Side-chain replacements in a nanobody modelled against a phage head closure protein

The target was a phage head closure protein from Pyruvatibacter, possibly a single domain of it.

Target sequence: MTQLYALRPGQLRKRLVLETPIDASDGGGGTTRSWQVATSFWGAVTPLAAGPGIDAEQPGGTVRYRVTCRHRTDIRPGHRLRNGTQTLRVDAVLDPDGTRRWTEARCHEHQP

Starting nanobody, numbered sequentially along the chain: EVQLVESGGGLVQAGGSLRLSCVASGITVSTSFIAWYRQPPGNERDWVATIGPDIADYADSVKGRFTVSRDNAKNTLYLQMNSLEPEDTATYYCWDLDNNIWGQGTLVTVSS

In silico complex, binder last:
Amino acid sequence: MTQLYALRPGQLRKRLVLETPIDASDGGGGTTRSWQVATSFWGAVTPLAAGPGIDAEQPGGTVRYRVTCRHRTDIRPGHRLRNGTQTLRVDAVLDPDGTRRWTEARCHEHQP
Amino acid sequence: EVQLVESGGGLVQAGGSLRLSCVASGITVSTSFIAWYRQPPGNERDWVATIGPDIADYADSVKGRFTVSRDNAKNTLYLQMNSLEPEDTATYYCWDLDNNIWGQGTLVTVSS
């Protein structure tokens, strides 16, 4: 790696809550989902602009976010991150500069 | 411009298999982050798998049964679904995380 990803700890200003899904049988062959608080942490939440693609104009459009925090292994796709009243669904998790100092979660805000 | 089209859904017996396709145009699947989501009837969309240039990750409920792959020559992603269960019944979507583009979805119904 010839260039390091530089994110200062002071830029991690949002207190985020990690929630993990709990699926339970509903007795009829399906499942119900609830969410369990696993932990909280400091992170940066950055809205992502739409790329060159088409911004969908239908109800329930998706707003994407990048969440950056210090390296950790407990955030996985399918988890939720709460930022106050905002709920972010995790779609991908990666090590942005390959140095295991940072974790980047690619997220979207759930839309009904 | 950027477009994702899912296909391959249908009715299948429990224990059976299906392969879903996500044909992309306007992007290159080999360098993109694309996720598979599913929406069971009456429920919110649920993460299934994410594939990127160097990653593939799966929800615990499908790990070992579902495999994501790509055919770069056809610019297509596949979701191979084995050992299907009735709770896998859903509309399946592919989603380009970077361009915020969803496909139209393809319905999978698993009967007992």

All structures and effects on binding described here were computed, and none was measured in an experiment.

The first variant combined F33->G in the nanobody's CDR1 with Y58->D in CDR2, and it underperformed the starting design in silico. Both replacements removed an aromatic ring. Neither the starting design nor the variant could be placed reliably on the target, so no particular contact explained the difference.

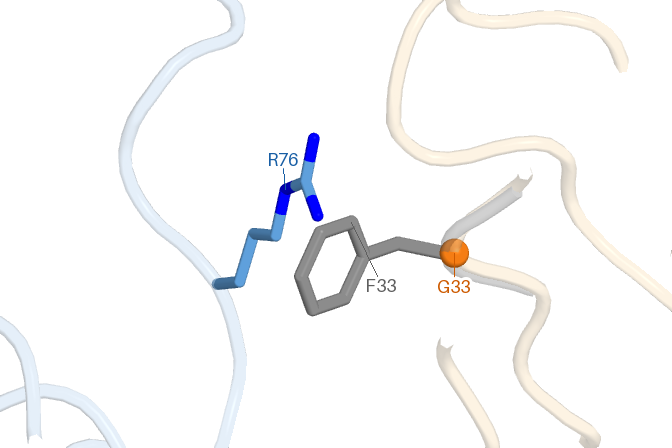
Nanobody F33->G near target R76, with the earlier binder superposed on the new pose (old side chain gray, new orange, target residues blue). Only one of the repeated predictions is pictured each time, with dashes for its possible hydrogen bonds; the text follows the consensus of the predictions, so the two can differ.

With N99->T in CDR3, predicted affinity was essentially unchanged. Exchanging an amide for a branched hydroxyl side chain kept the position polar and left the binding mode unresolved. The replacement was not retained.

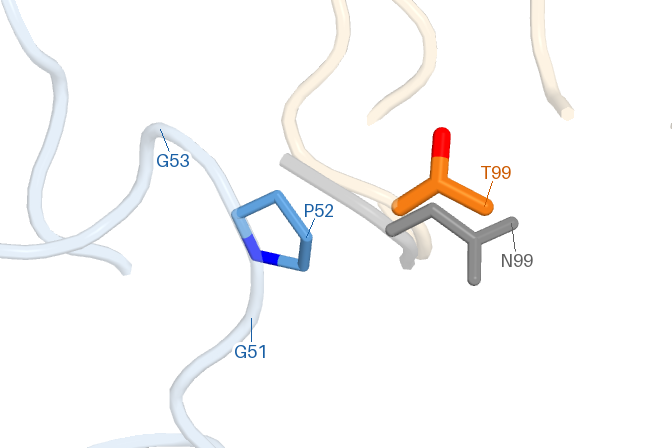
N99->T beside target G51, P52 and G53.

D98->H, also in CDR3, was expected to give a weaker binder. It exchanged a negative charge for a largely neutral ring. The carboxylate may have been useful, although no dependable pose identified a partner for it.

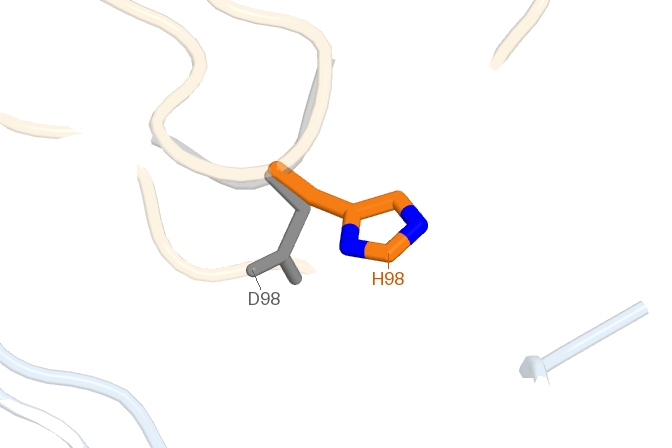
D98->H, with the earlier binder superposed on the new pose and no target residue close enough to draw.

Predicted affinity decreased with D57->G in CDR2. Glycine removes the side chain and loosens the backbone, and either effect could have mattered. The interface remained undefined.

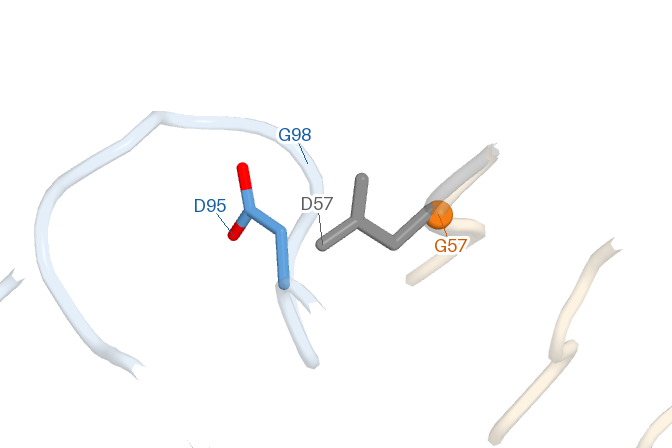
D57->G near target D95 and G98, with the earlier binder superposed on the new pose.

A variant pairing D57->T with D98->F underperformed in silico. Two acidic side chains gave way to a small polar one and an aromatic one. Their effects could not be separated, and neither had contacts that could be trusted.

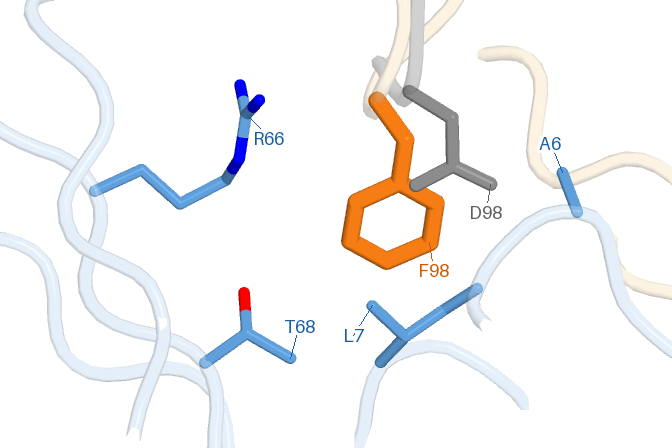
D98->F near target A6, L7, R66 and T68, with the earlier binder superposed on the new pose.

I55->L in CDR2, together with N100->Y in CDR3, lowered predicted affinity. The first replacement only moved a branch in a hydrophobic side chain, whereas the second added considerable bulk. Without a settled pose, the loss could be assigned to neither.

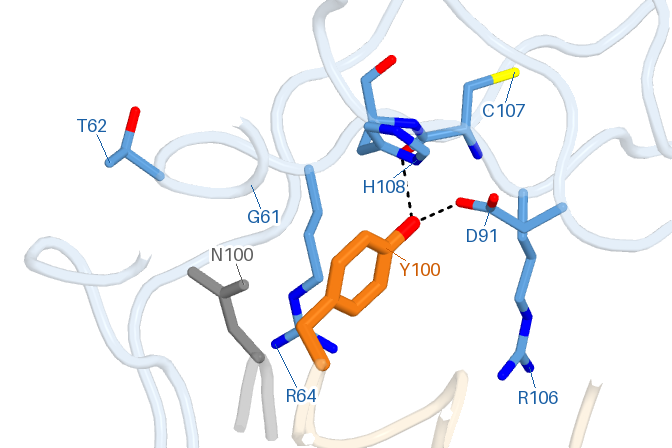
N100->Y among target residues including T62, R64, D91 and H108.

The nanobody carrying L97->Y and I101->L, both in CDR3, was expected to be a weaker binder. An aliphatic side chain became a hydroxyl-bearing ring and another changed shape, but the nanobody's placement stayed too uncertain to explain the result.

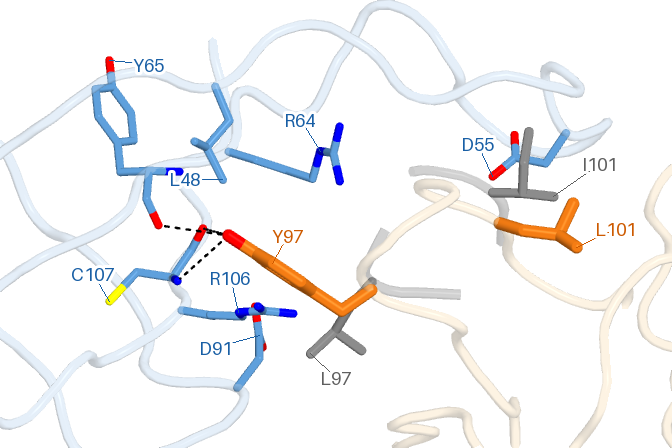
L97->Y and I101->L, with target residues including L48, R64, D91 and R106.

Two CDR2 replacements, T50->Y and Y58->M, together underperformed in silico. They introduced a large ring at one position and removed one from another, again without establishing a credible interface.

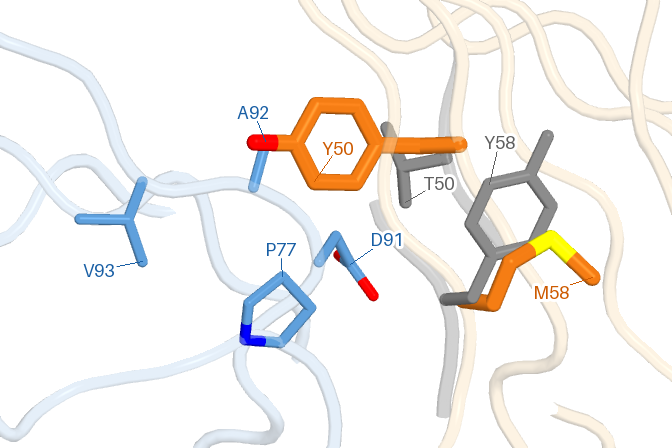
T50->Y and Y58->M, with target P77, D91, A92 and V93.

Predicted affinity fell when L97->P was combined with D98->S. Proline restricts the backbone and lacks an amide hydrogen to donate, while serine removed the neighbouring charge. These were plausible costs for CDR3, but there were no reliable contacts to confirm them.

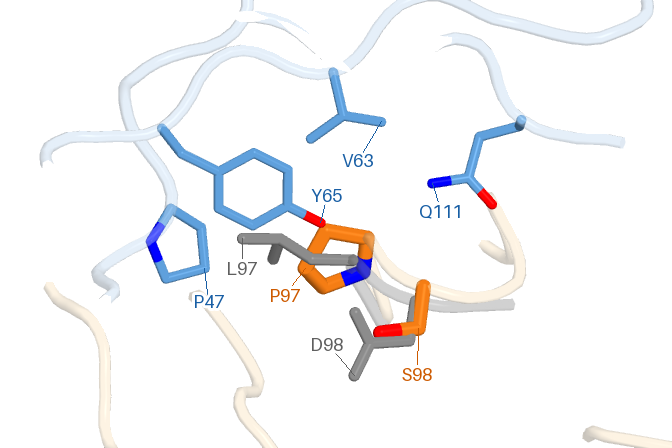
L97->P and D98->S near target P47, V63, Y65 and Q111, with the earlier binder superposed on the new pose.

F33->M with W95->F, the latter at the start of CDR3, yielded a weaker predicted binder. Both positions stayed hydrophobic but lost aromatic surface, and position 95 also lost a hydrogen-bond donor. The pose remained uncertain.

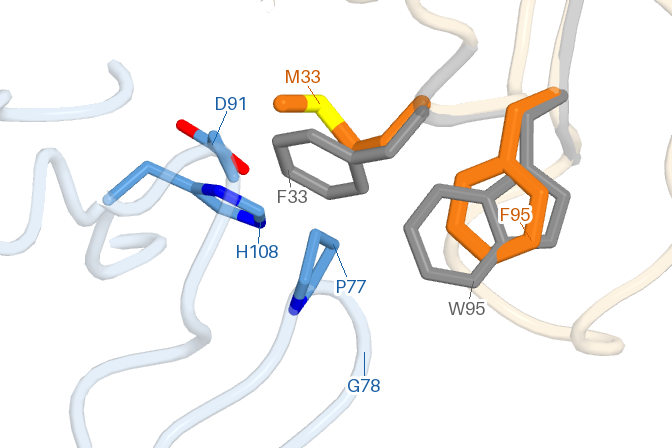
W95->F and F33->M near target P77, G78, D91 and H108, with the earlier binder superposed on the new pose.

The combination of F33->D and Y58->F underperformed in silico. Putting a charge in place of a hydrophobic ring was a more drastic change than deleting a hydroxyl, but no well-defined complex showed which was responsible.

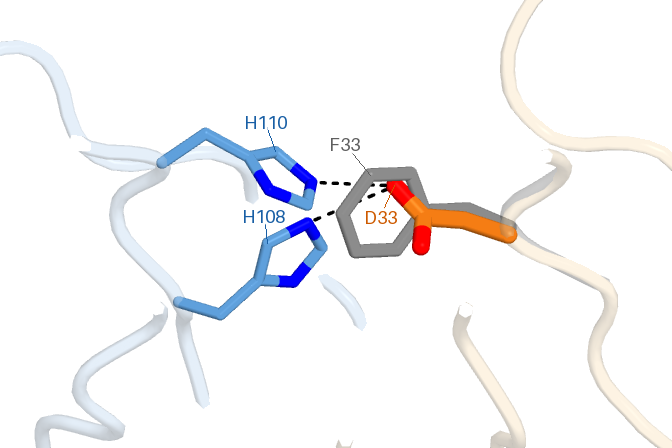
F33->D near target H108 and H110, with the earlier binder superposed on the new pose.

For N99->D with N100->Y, predicted affinity decreased, and no binding mode emerged. Both variants containing Y100 had now lost ground, which suggested that a large ring was unsuitable there, although each carried a second replacement. The starting nanobody was still the best design so far.

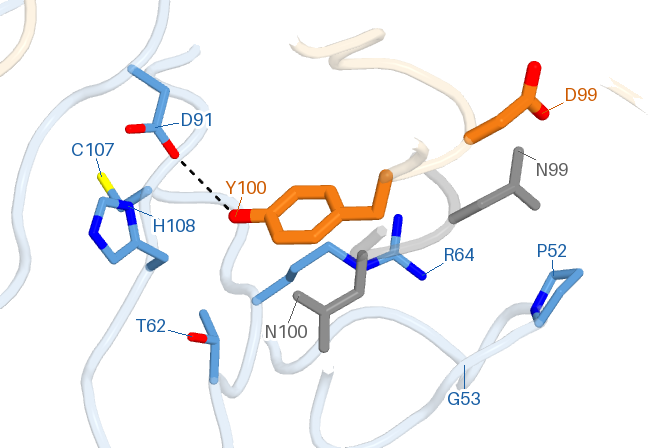
N100->Y and N99->D, with target residues including P52, T62, R64 and H108.

N100->S alone outperformed the starting design in silico. With asparagine the nanobody had lacked a dependable pose, whereas with serine it adopted one. S100 packed against target A56 and formed hydrogen bonds to target R64 and the backbone of target T62. The shorter side chain may have let CDR3 approach this surface more closely, consistent with the tyrosine results. This variant became the best design so far.

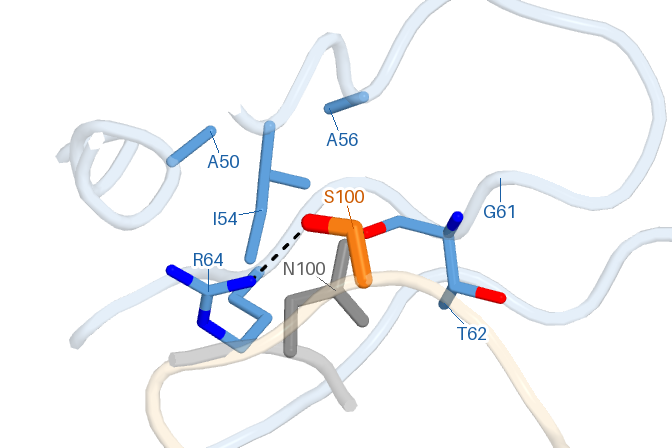
N100->S with target residues including I54, A56, T62 and R64.

Adding F33->R and Y58->Q to that design caused a large decrease in predicted affinity. Nanobody F33 had rested on target L94, while Y58 had only grazed target R76, and the variant no longer held a defined pose. Placing a charge against a hydrophobic leucine seemed the likelier cause. However, all four replacements of F33 had been paired with another change, so its importance remained an inference.

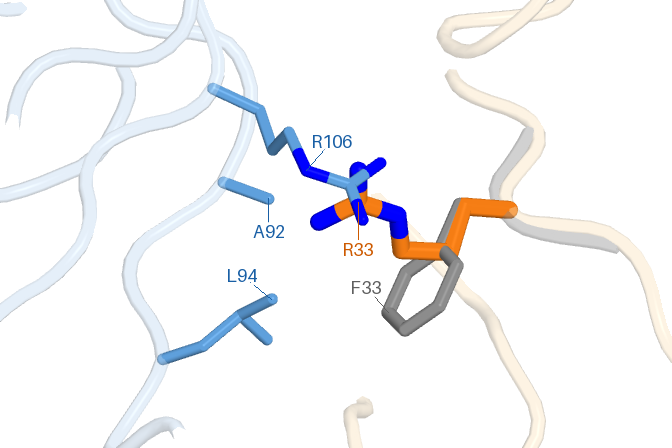
F33->R near target A92, L94 and R106, with the variant superposed on the earlier design's pose.

The variant with S32->R in CDR1 and S100->R was expected to be a much weaker binder than the best design so far. S32 had made no consistent target contact, but S100 had engaged target A56, T62 and R64, and the pose dissolved when both were replaced. A long, positive side chain at position 100 could have crowded the site and repelled target R64, though a contribution from R32 was not excluded.

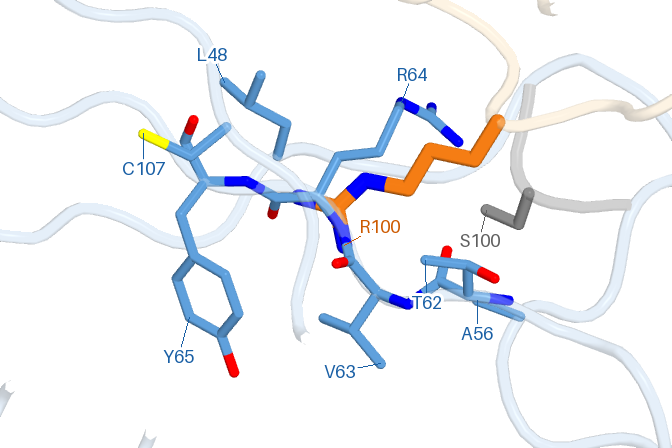
S100->R near target residues including A56, T62 and R64, with the variant superposed on the earlier design's pose.

L97->F together with S100->G outperformed the best design so far by a wide margin in silico. L97 had packed against target D91 and hydrogen-bonded through its backbone to target R64. F97 kept both interactions and also packed against target L48, R64, R106 and C107, a setting suited to a flat ring that can lie along arginine side chains. G100 gave up the serine's hydrogen bonds and its contact with target A56, and only brushed target R64. The pose shifted: nanobody F33 gained contact with target A92, nanobody E87 met target G29, and nanobody W95 formed a hydrogen bond to target D91, while nanobody N99 lost its backbone hydrogen bond to target R64.

Broader packing by F97, perhaps accommodated by the minimal residue at position 100, was a reasonable explanation, but neither replacement was tested alone. The earlier tyrosine at position 97 differed by a hydroxyl and had been accompanied by N100 and L101, so it offered no direct comparison. F97 and G100 were both carried forward.

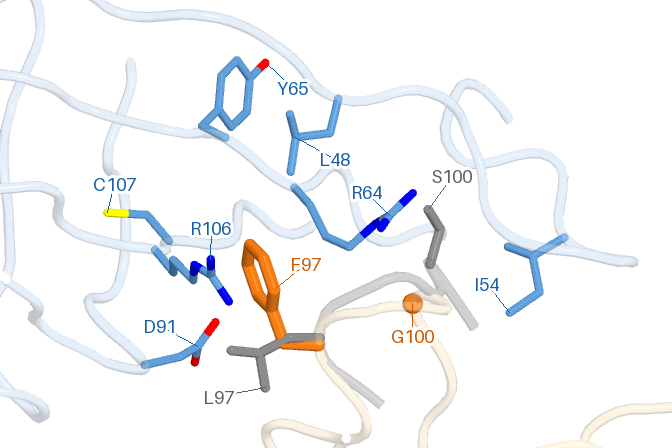
L97->F and S100->G, with target residues including L48, R64, D91, R106 and C107.

Predicted affinity increased when D57->Q and I101->L were added, and both were retained. Q57 packed against target P77, as the aspartate had. L101 kept the isoleucine's glancing contact with target I54 but lost that with target P52. These small differences did not explain the gain. Loss of charge alone was also an insufficient account, since the earlier G57 and T57 variants had underperformed in silico.

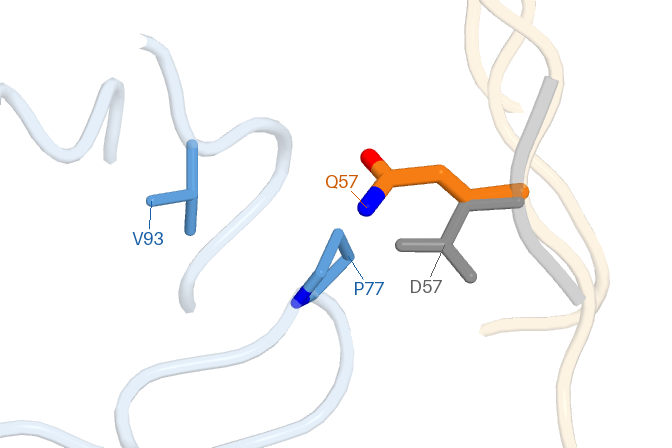
D57->Q beside target P77 and V93.

This last variant was the best overall, differing from the start by D57->Q, L97->F, N100->G and I101->L. It had a confidently modelled interface and was expected to be a much stronger binder than the starting nanobody.

Final nanobody sequence: EVQLVESGGGLVQAGGSLRLSCVASGITVSTSFIAWYRQPPGNERDWVATIGPDIAQYADSVKGRFTVSRDNAKNTLYLQMNSLEPEDTATYYCWDFDNGLWGQGTLVTVSS

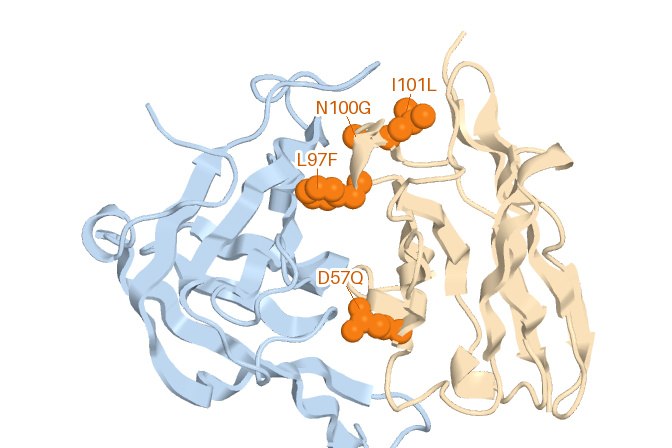
The final complex, with the target pale blue, the nanobody pale orange and side chains that differ from the start shown as orange spheres.

Overall, the predictions favored an aromatic CDR3 surface laid against the target strands bearing R64, D91, R106 and H108. Nanobody F97 supplied broad packing there, while W95 contacted target I54, T62, R64 and H108 and hydrogen-bonded to target D91. An acidic side chain suited nanobody position 98, where aspartate formed a salt bridge with target R106, and the backbone at positions 97 and 98 bonded to target R64. Position 100 was best kept small, as serine or glycine. Outside CDR3, the favored design had a hydrophobic ring at position 33 against target A92, L94 and R106, glutamine at 57 against target P77, and T50 bonded to the backbone of target D91.

The framework, which was never varied, also carried part of the modelled interface. Nanobody Y37 and W102 packed against target H108 and hydrogen-bonded to target D91 and T62, respectively. Nanobody W47 covered target P77 and G78, and nanobody D46 formed a salt bridge with target R33. Nanobody K63 remained close to the like-charged target R76, a possible liability. The predictions argued against bulky residues at nanobody position 100, removal of the D98 carboxylate, glycine at 57, and replacement of F33, W95 or Y58, although only the lessons at positions 57 and 98 had support from unfavorable single replacements.